# Shaping a minibinder against serotonin N-acetyltransferase

A phenylalanine near the start of a short helix is the landmark of this site on serotonin N-acetyltransferase from sea stars (Asteroidea). Nearby, a glycine-rich loop leads into another helix. All structures and binding effects described here are computed estimates that no experiment has tested.

Target sequence: MENMASPDVCIRKVTEQEVHDAWLIGSLSFPSDETASEERCKFRQREAPDLFWGYYESGKLISITHGTRTLKNELTHESMYTNDPEGTVVCVHSLCTHPEHRGKGVATALMKHLIQHVRDNLVNVTKICLLCHDFLVAFYESVGFQCLGLSQVTFGQMPWYNMVCNIQTDK

Starting binder: NDDLYIDLSDEEIEAAVKELLDSYGDDFLSYNKDDALVEFGMKLREKYVKDGKYFSLEFMRRAQKIFDRIWDEYYEKYKALQ

This is the structural model for those sequences.
Amino acid sequence: MENMASPDVCIRKVTEQEVHDAWLIGSLSFPSDETASEERCKFRQREAPDLFWGYYESGKLISITHGTRTLKNELTHESMYTNDPEGTVVCVHSLCTHPEHRGKGVATALMKHLIQHVRDNLVNVTKICLLCHDFLVAFYESVGFQCLGLSQVTFGQMPWYNMVCNIQTDK
Amino acid sequence: NDDLYIDLSDEEIEAAVKELLDSYGDDFLSYNKDDALVEFGMKLREKYVKDGKYFSLEFMRRAQKIFDRIWDEYYEKYKALQ
């Protein structure tokens, strides 16, 4: 018996009209005190659209990532609420996959896409930073991040670890 | 550290890994190792951390080593059945 045709996969920027759907995926993935508000998602799509990506399967949005840029040398609490278009550091604030689509390489593909996009298109960016909980450190290491230890940033109830992916050029 | 850190034996970690990978069933080869590691971590948090406790980074690194070994064993098993 023949298998069903493979779904069409597309990684592309999330549009303004899709921000509500992107926010809903985040709300399914994190406790409410760790979830970016819909207004924050609107801010990030508007002010940093080049860092707001979706993974689409047969036209359906199933995973998202979004972030901001900073002129500071590291991710800070402020970086979650501001964006500097000249920023030399990219701060990833969300990577979320719909529960029904986990385990299938979606999060890996989306994060690798973002890293490559930054490398190819944001030439003044020297690193990507993010915060994650203890149980995600190994995942981010598997896609090219290093753990720098516990962050001084507080958000929600659990500790956060600073993760960094260096963007090297031969210049 | 104090009573805020959860620790599991290697046998308990292995059982948790196998529980997840068994849940993928005959469709195991369609799953991605790096993404499954995320799902493993989330399942551990869901089961054990709900009472305000954490895993340590040292624990999670030990758990990852066990996960990687068992994943590779499952992969070879399912690949051989193709």
């Amino acid at each position: 018996m023949e298998n069903m045709a493979s779904p069409d996969v597309c990684i592309r920027k999330v549009t303004e009209q899709e921000v509500h759907d992107a926010w809903l995926i985040g709300s399914l993935s994190f406790p409410s005190d760790e979830t970016a508000s819909e207004e924050r998602c609107k801010f990030r799509q508007r002010e940093a659209p080049d860092l707001f990506w979706g993974y689409y399967e047969s036209g359906k949005l199933i995973s998202i990532t979004h972030g901001t840029r900073t002129l500071k040398n590291e991710l800070t609490h402020e970086s979650m609420y501001t964006n500097d278009p000249e920023g030399t550091v990219v701060c990833v604030h969300s990577l979320c996959t719909h529960p029904e689509h986990r385990g299938k390489g979606v999060a890996t593909a989306l994060m690798k896409h973002l890293i490559q996009h930054v490398r190819d298109n944001l030439v003044n960016v020297t690193k990507i930073c993010l915060l994650c909980h203890d149980f995600l450190v190994a995942f981010y290491e598997s896609v090219g991040f290093q753990c720098l230890g516990l962050s001084q940033v507080t958000f929600g109830q659990m500790p956060w670890y600073n993760m960094v992916c260096n963007i090297q050029t031969d210049k | 550290n104090d009573d805020l850190y959860i620790d599991l034996s290697d046998e308990e970690i292995e059982a948790a890994v196998k529980e997840l990978l068994d849940s993928y069933g005959d469709d195991f080869l369609s799953y991605n190792k790096d993404d499954a590691l995320v799902e493993f971590g989330m399942k551990l948090r869901e089961k054990y951390v709900k009472d305000g406790k954490y895993f340590s980074l040292e624990f999670m690194r030990r758990a990852q080593k066990i996960f990687d070994r068992i994943w590779d064993e499952y992969y070879e098993k399912y690949k051989a059945l193709q």

The landmark is the target's Phe135, and the loop runs from Arg102 to Gly105. The binder meets this surface with its second and third helices and adjoining loops. Every swap is in the binder, and each mutant is compared with the parent, the best design so far. The binder has 82 residues, so numbers above 100 always belong to the target.

## 1. Tyrosine 54 to leucine

Predicted affinity falls. In the parent, the binder's loop residue Tyr54 rests against the target's Met158 and Pro159, whereas leucine keeps only the proline. New contacts from the binder's Phe55 and Leu57 do not compensate. A broad ring probably covers this nonpolar patch better than a shorter, branched chain.

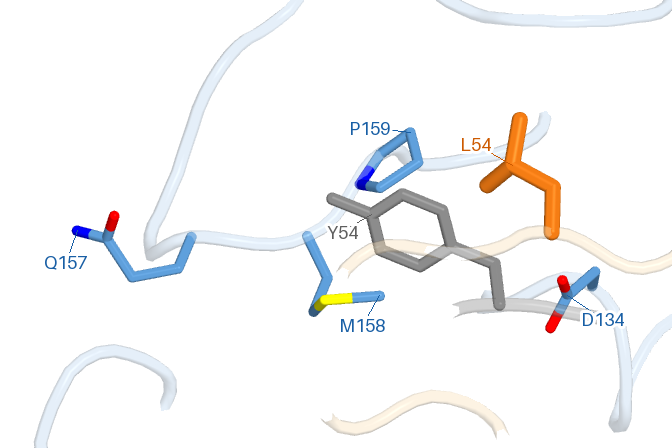
Tyrosine 54 to leucine near Met158 and Pro159, with the old side chain gray, the new one orange and target residues blue. These views use one predicted model apiece and draw its polar contacts as dashes; a bond that most other predictions lack is treated as absent in the text.

## 2. Tyrosine 31 to glutamine

This mutant is a poorer predicted binder. Tyr31 lies along Gly103 and Lys104 in the target's loop, but glutamine only grazes Gly103. The binder's Ser30 also loses its hydrogen bond to Lys104, and Asp35 shifts its backbone partners. Glycine leaves the main chain exposed, a surface that likely suits a flat ring.

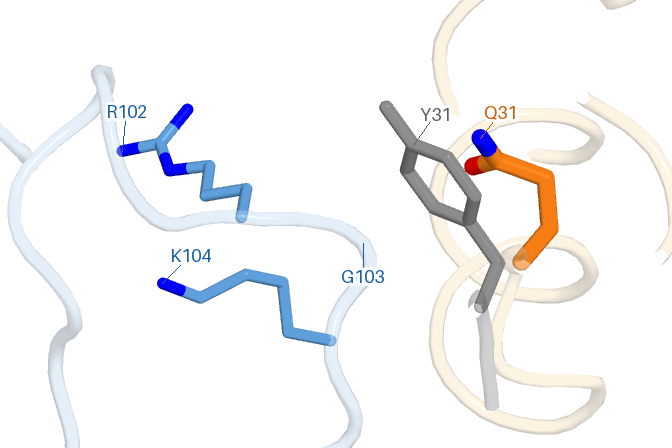
Tyrosine 31 to glutamine beside the target's Arg102, Gly103 and Lys104.

## 3. Tyrosine 31 to asparagine

The shorter amide also underperforms in silico. Like glutamine, it hardly reaches Gly103, and the bond between the binder's Ser30 and Lys104 disappears. Asp35 gains bonds to the loop but lets go of Ala107. Similar results from both amides suggest that tyrosine's ring helps seat this stretch of the binder.

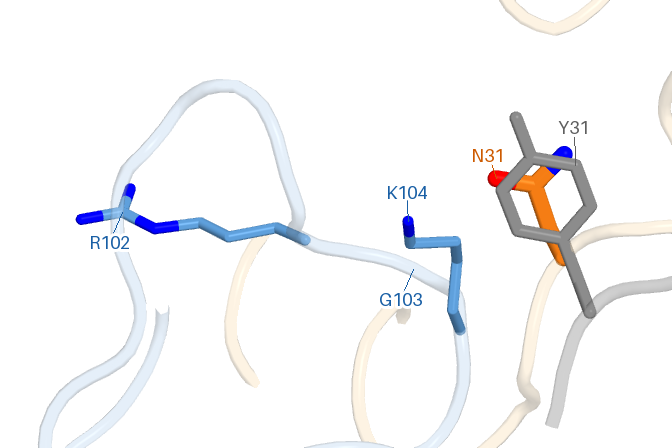
Tyrosine 31 to asparagine, with target residues Arg102, Gly103 and Lys104.

## 4. Glycine 41 to alanine

The swap is disfavored by the calculation. Gly41, in the second helix, only brushes Phe135, and alanine's methyl group makes a firmer contact. However, the binder's Asn32 stops packing against Lys104, and Asp35 against Ala107. Even this small addition may nudge the helix out of position.

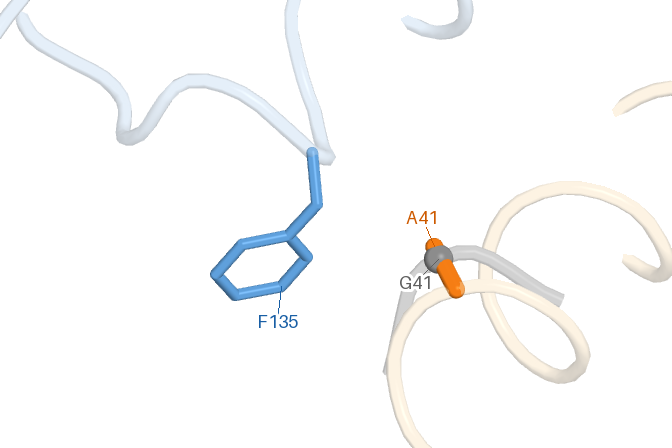
Glycine 41 to alanine next to the target's Phe135.

## 5. Glutamine 64 to tryptophan

Predicted affinity rises. From the third helix, Gln64 touches only Ala138, while tryptophan spreads across Phe135, Val137 and Ala138. Its large indole ring plausibly shields this nonpolar face of the target helix from water better than a polar amide can. The mutant becomes the parent.

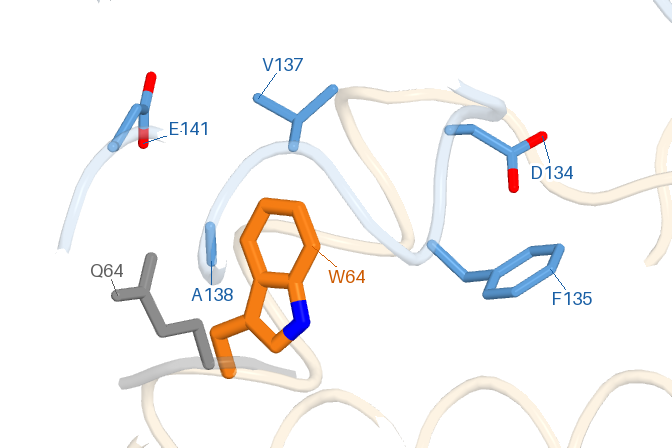
Glutamine 64 to tryptophan near the target's Phe135, Val137 and Ala138.

## 6. Glycine 41 to tyrosine

Predicted affinity falls steeply. Glycine sits just within reach of Phe135, but with tyrosine there is no reliable model of the complex, so its contacts cannot be read. Together with the alanine result, this suggests that the helix passes too close to the target to accommodate a side chain here.

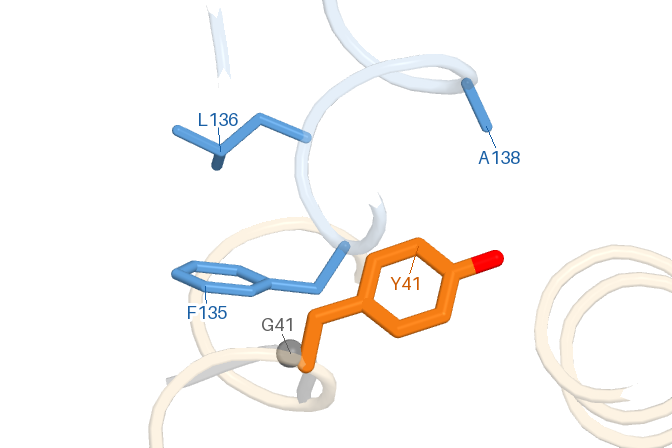
Glycine 41 to tyrosine, overlaid on the parent's pose, near Phe135, Leu136 and Ala138.

## 7. Phenylalanine 55 to asparagine

This mutant is a much poorer predicted binder. The loop residue Phe55 scarcely meets Asp134, whereas asparagine packs against it and forms a hydrogen bond. The binder's Asp34 and Arg45 gain contacts too, so the interface does not explain the result. Phenylalanine may instead support the binder's own fold.

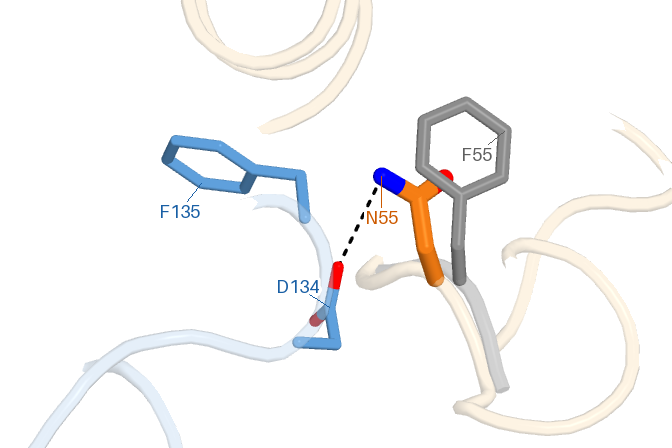
Phenylalanine 55 to asparagine beside the target's Asp134 and Phe135.

## 8. Aspartate 35 to serine and glutamate 39 to tyrosine

The pair is strongly disfavored by the calculation. The binder's Asp35 hydrogen-bonds to the backbone from Gly105 through Thr108, where a target helix begins and exposed NH groups typically welcome a carboxylate. Serine retains only the bond to Gly105. Tyr39 largely gives up glutamate's contact with Arg102, and some third-helix packing is lost. Losing the carboxylate at 35 is a plausible cause, but the swaps are not tested separately.

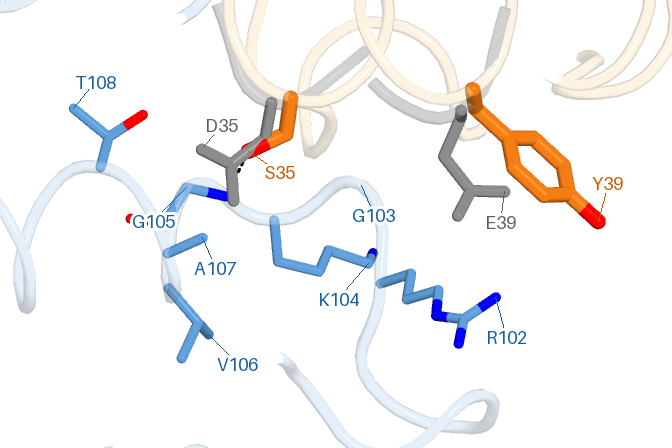
Aspartate 35 to serine and glutamate 39 to tyrosine along the target's Arg102 to Thr108.

## 9. Aspartate 35 to glutamate

Predicted affinity increases. Glutamate keeps aspartate's hydrogen bonds, including the one to the Thr108 side chain, and adds bonds to the backbone of Gly103 and Lys104. It also reaches Phe139, while the binder's Val38 and Met42 settle against Phe135. The extra methylene seems to place the same charge deeper in the curve of the loop. This is the new parent.

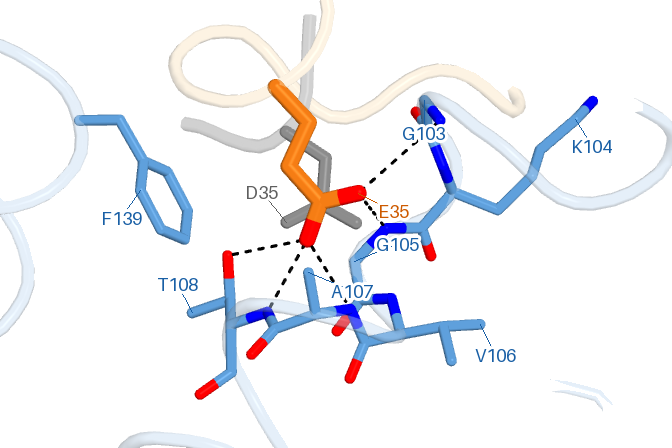
Aspartate 35 to glutamate, with the target's Gly103 to Thr108 and Phe139.

## 10. Aspartate 34 to asparagine

Predicted affinity is essentially unchanged. Either residue, early in the binder's second helix, leans on Ser142. They are nearly the same shape, so this contact apparently does not need a negative charge. The parent keeps Asp34.

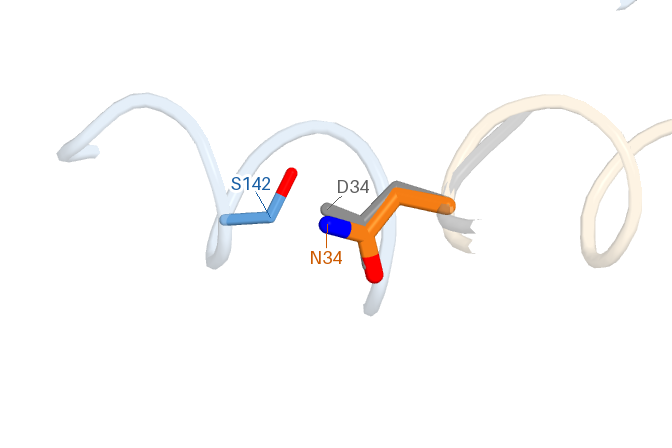
Aspartate 34 to asparagine beside the target's Ser142.

## 11. Tyrosine 54 to leucine and tryptophan 64 to glutamate

The double mutant underperforms in silico. Leucine only skims Met158 and Pro159, where tyrosine packs. Glutamate gives up tryptophan's hold on Phe135 and Val137 and just grazes Ala138, bringing a charge to a nonpolar surface. Leu54 alone is already disfavored in an earlier parent, so the share due to Glu64 is uncertain.

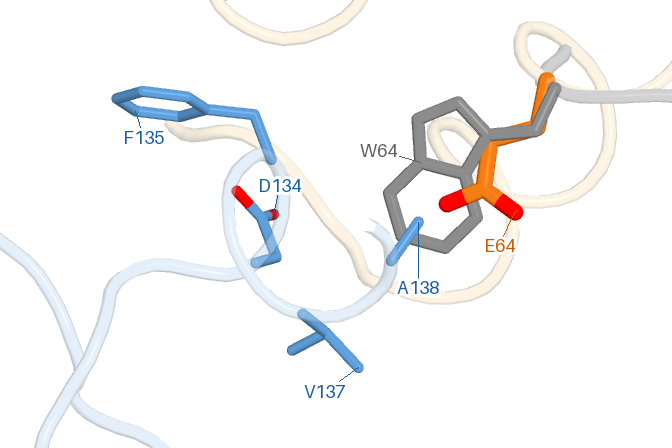
Tryptophan 64 to glutamate near the target's Phe135, Val137 and Ala138.

## 12. Serine 30 to tryptophan

Predicted affinity decreases. The binder's Ser30 hydrogen-bonds to Lys104, but tryptophan makes only glancing contact, and the salt bridge from the binder's Asp27 to that lysine also disappears. The bulky ring probably disrupts the polar arrangement around the lysine's charged tip.

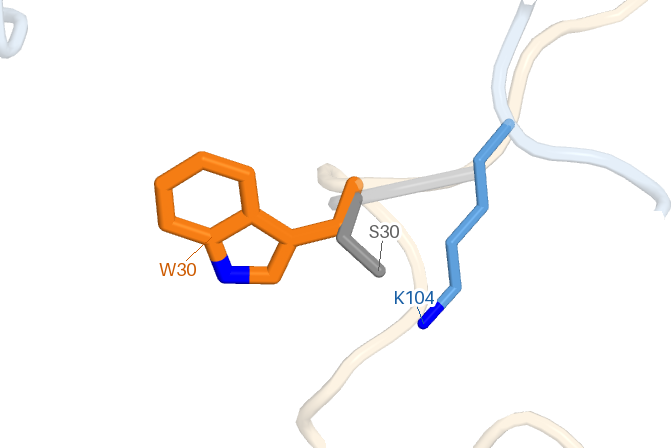
Serine 30 to tryptophan next to the target's Lys104.

## 13. Lysine 33 to arginine and arginine 45 to tyrosine

This combination outperforms the parent in silico and replaces it. Position 33 has no lasting target contact with either side chain. In the parent, Arg45 packs against Phe135; tyrosine keeps that contact, adds Asp134 and Met158, and hydrogen-bonds to Asp134. A ring tipped with a hydroxyl suits such a mixed surface. The contacts point toward Tyr45, although neither swap is tested alone.

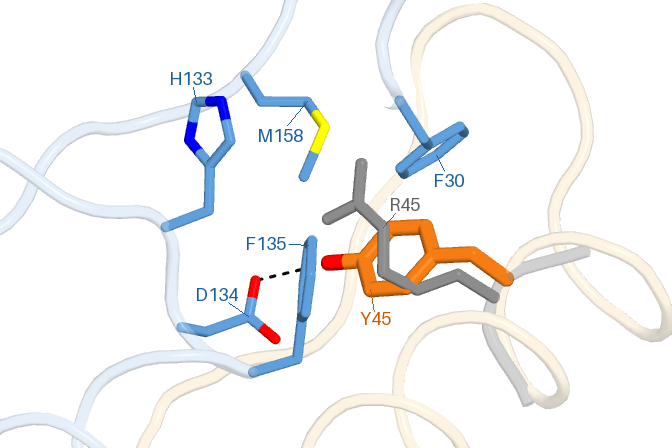
Arginine 45 to tyrosine among the target's Asp134, Phe135 and Met158.

## 14. Glutamate 39 to aspartate

The calculation rates this mutant about level with the parent. The binder's Glu39 lies against Arg102, while the shorter aspartate only brushes Arg102 and Gly103. Close packing seems to matter little here, at least while the negative charge remains. Glu39 stays.

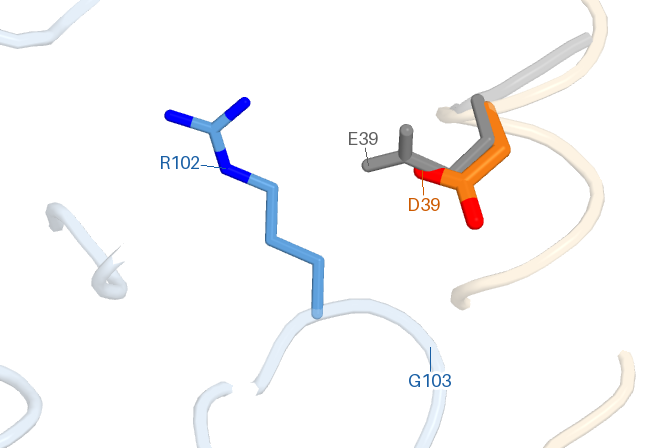
Glutamate 39 to aspartate near the target's Arg102 and Gly103.

## 15. Glutamate 35 to aspartate

Predicted affinity drops sharply. Aspartate still bonds to Gly105 through Thr108, but loses the Gly103 and Lys104 backbone bonds and the contact with Phe139. The binder's Val38 and Met42 also leave Phe135, and small packing gains elsewhere do not compensate. This reverses mutant 9 and supports the inference that reach matters even when charge is unchanged.

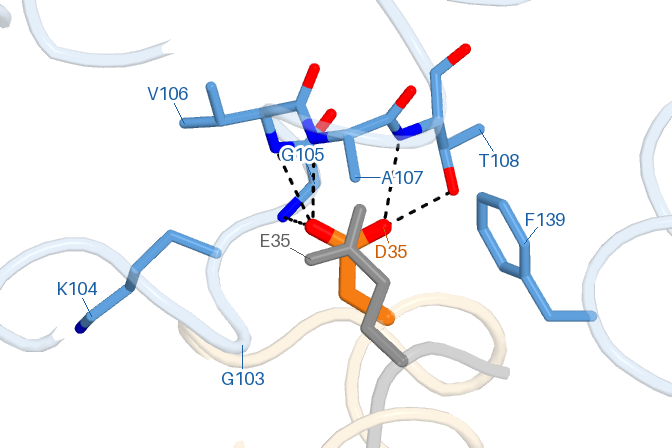
Glutamate 35 to aspartate against the target's Gly103 to Thr108 and Phe139.

## 16. Asparagine 32 to aspartate and tyrosine 45 to alanine

These swaps give a poorer predicted binder. Asp32 preserves asparagine's main-chain hydrogen bond with Gly103 and its packing against Gly105. Ala45 still touches Phe135 but loses Asp134 and Met158, and the binder's Val38 slips off Phe135. The missing ring is the more visible explanation, though the new charge at 32 could also contribute.

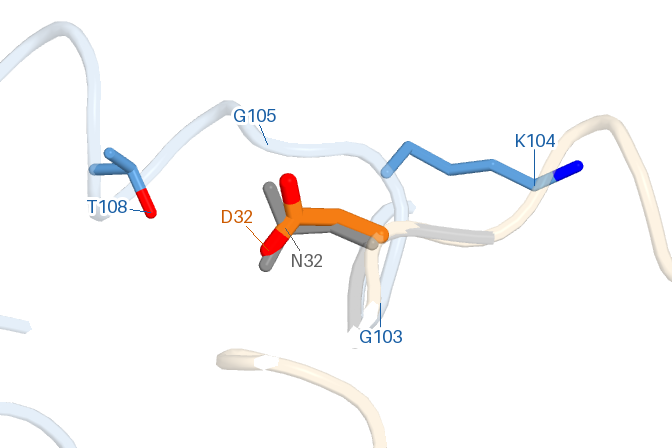
Asparagine 32 to aspartate beside the target's Gly103, Lys104 and Gly105.

## 17. Asparagine 32 to glycine and leucine 37 to glycine

The mutant underperforms by a wide margin in silico. Gly32 keeps the main-chain bond with Gly103 but no longer packs against Gly105. Position 37 loses leucine's faint contact with Ala138, and the binder's Val38 leaves Phe135. These losses look modest for such a decline. Glycine adds flexibility and tends to destabilize helices, so the binder itself may loosen, but neither swap can be singled out.

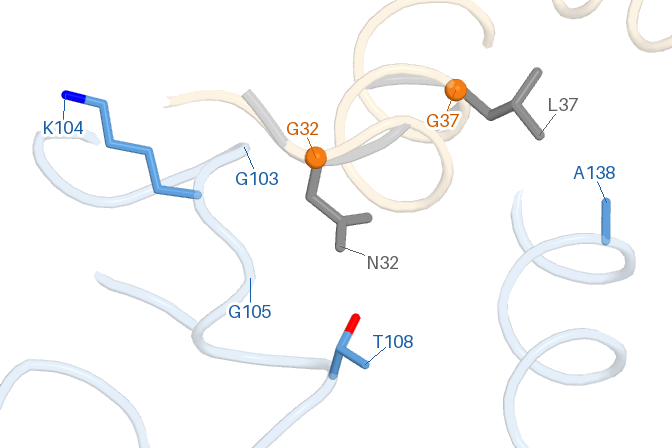
Asparagine 32 to glycine and leucine 37 to glycine, near the target's Gly103, Gly105 and Ala138.

## What this target wants

The best design is mutant 13, which carries Arg33, Glu35, Tyr45 and Trp64. It has a confidently modelled interface and is a far better predicted binder than the starting design.

Final binder: NDDLYIDLSDEEIEAAVKELLDSYGDDFLSYNRDEALVEFGMKLYEKYVKDGKYFSLEFMRRAWKIFDRIWDEYYEKYKALQ

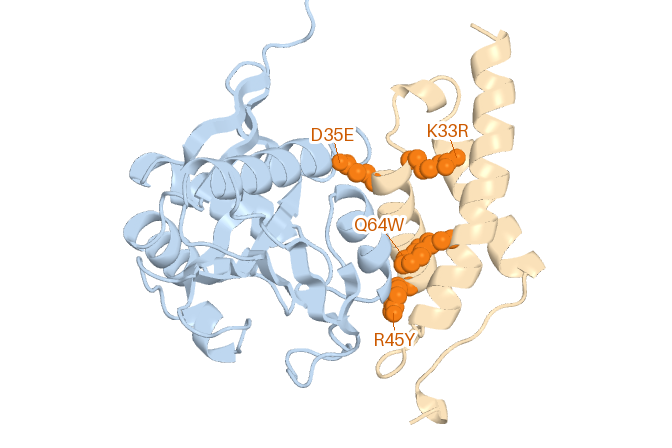
The final complex, with the target pale blue, the binder pale orange and side chains that differ from the start as orange spheres.

At the glycine-rich loop, the predictions favor a carboxylate at binder position 35 with glutamate's reach, bonding to the backbone from Gly103 through Thr108. Beside it, they favor the ring of Tyr31 and a small polar residue at 30, which joins Asp27 in holding Lys104.

Around Phe135, they favor broad nonpolar coverage: tryptophan at 64 and probably tyrosine at 45, which also bonds to Asp134. Tyrosine is preferred to leucine at 54, against Pro159. The binder's Val38, Met42, Leu57 and Met60 complete the modelled packing, and Arg61 pairs with Glu141, although none of these is varied. Positions 34 and 39 tolerate the conservative swaps tried.

The calculations argue against adding a side chain at 41, shortening Glu35, placing bulk at 30, exchanging the rings at 31 or 55 for amides, and putting glycine at 32 and 37 together. A new contact is not enough by itself: the favored designs extend the interface while keeping their hold on both the loop and the Phe135 helix.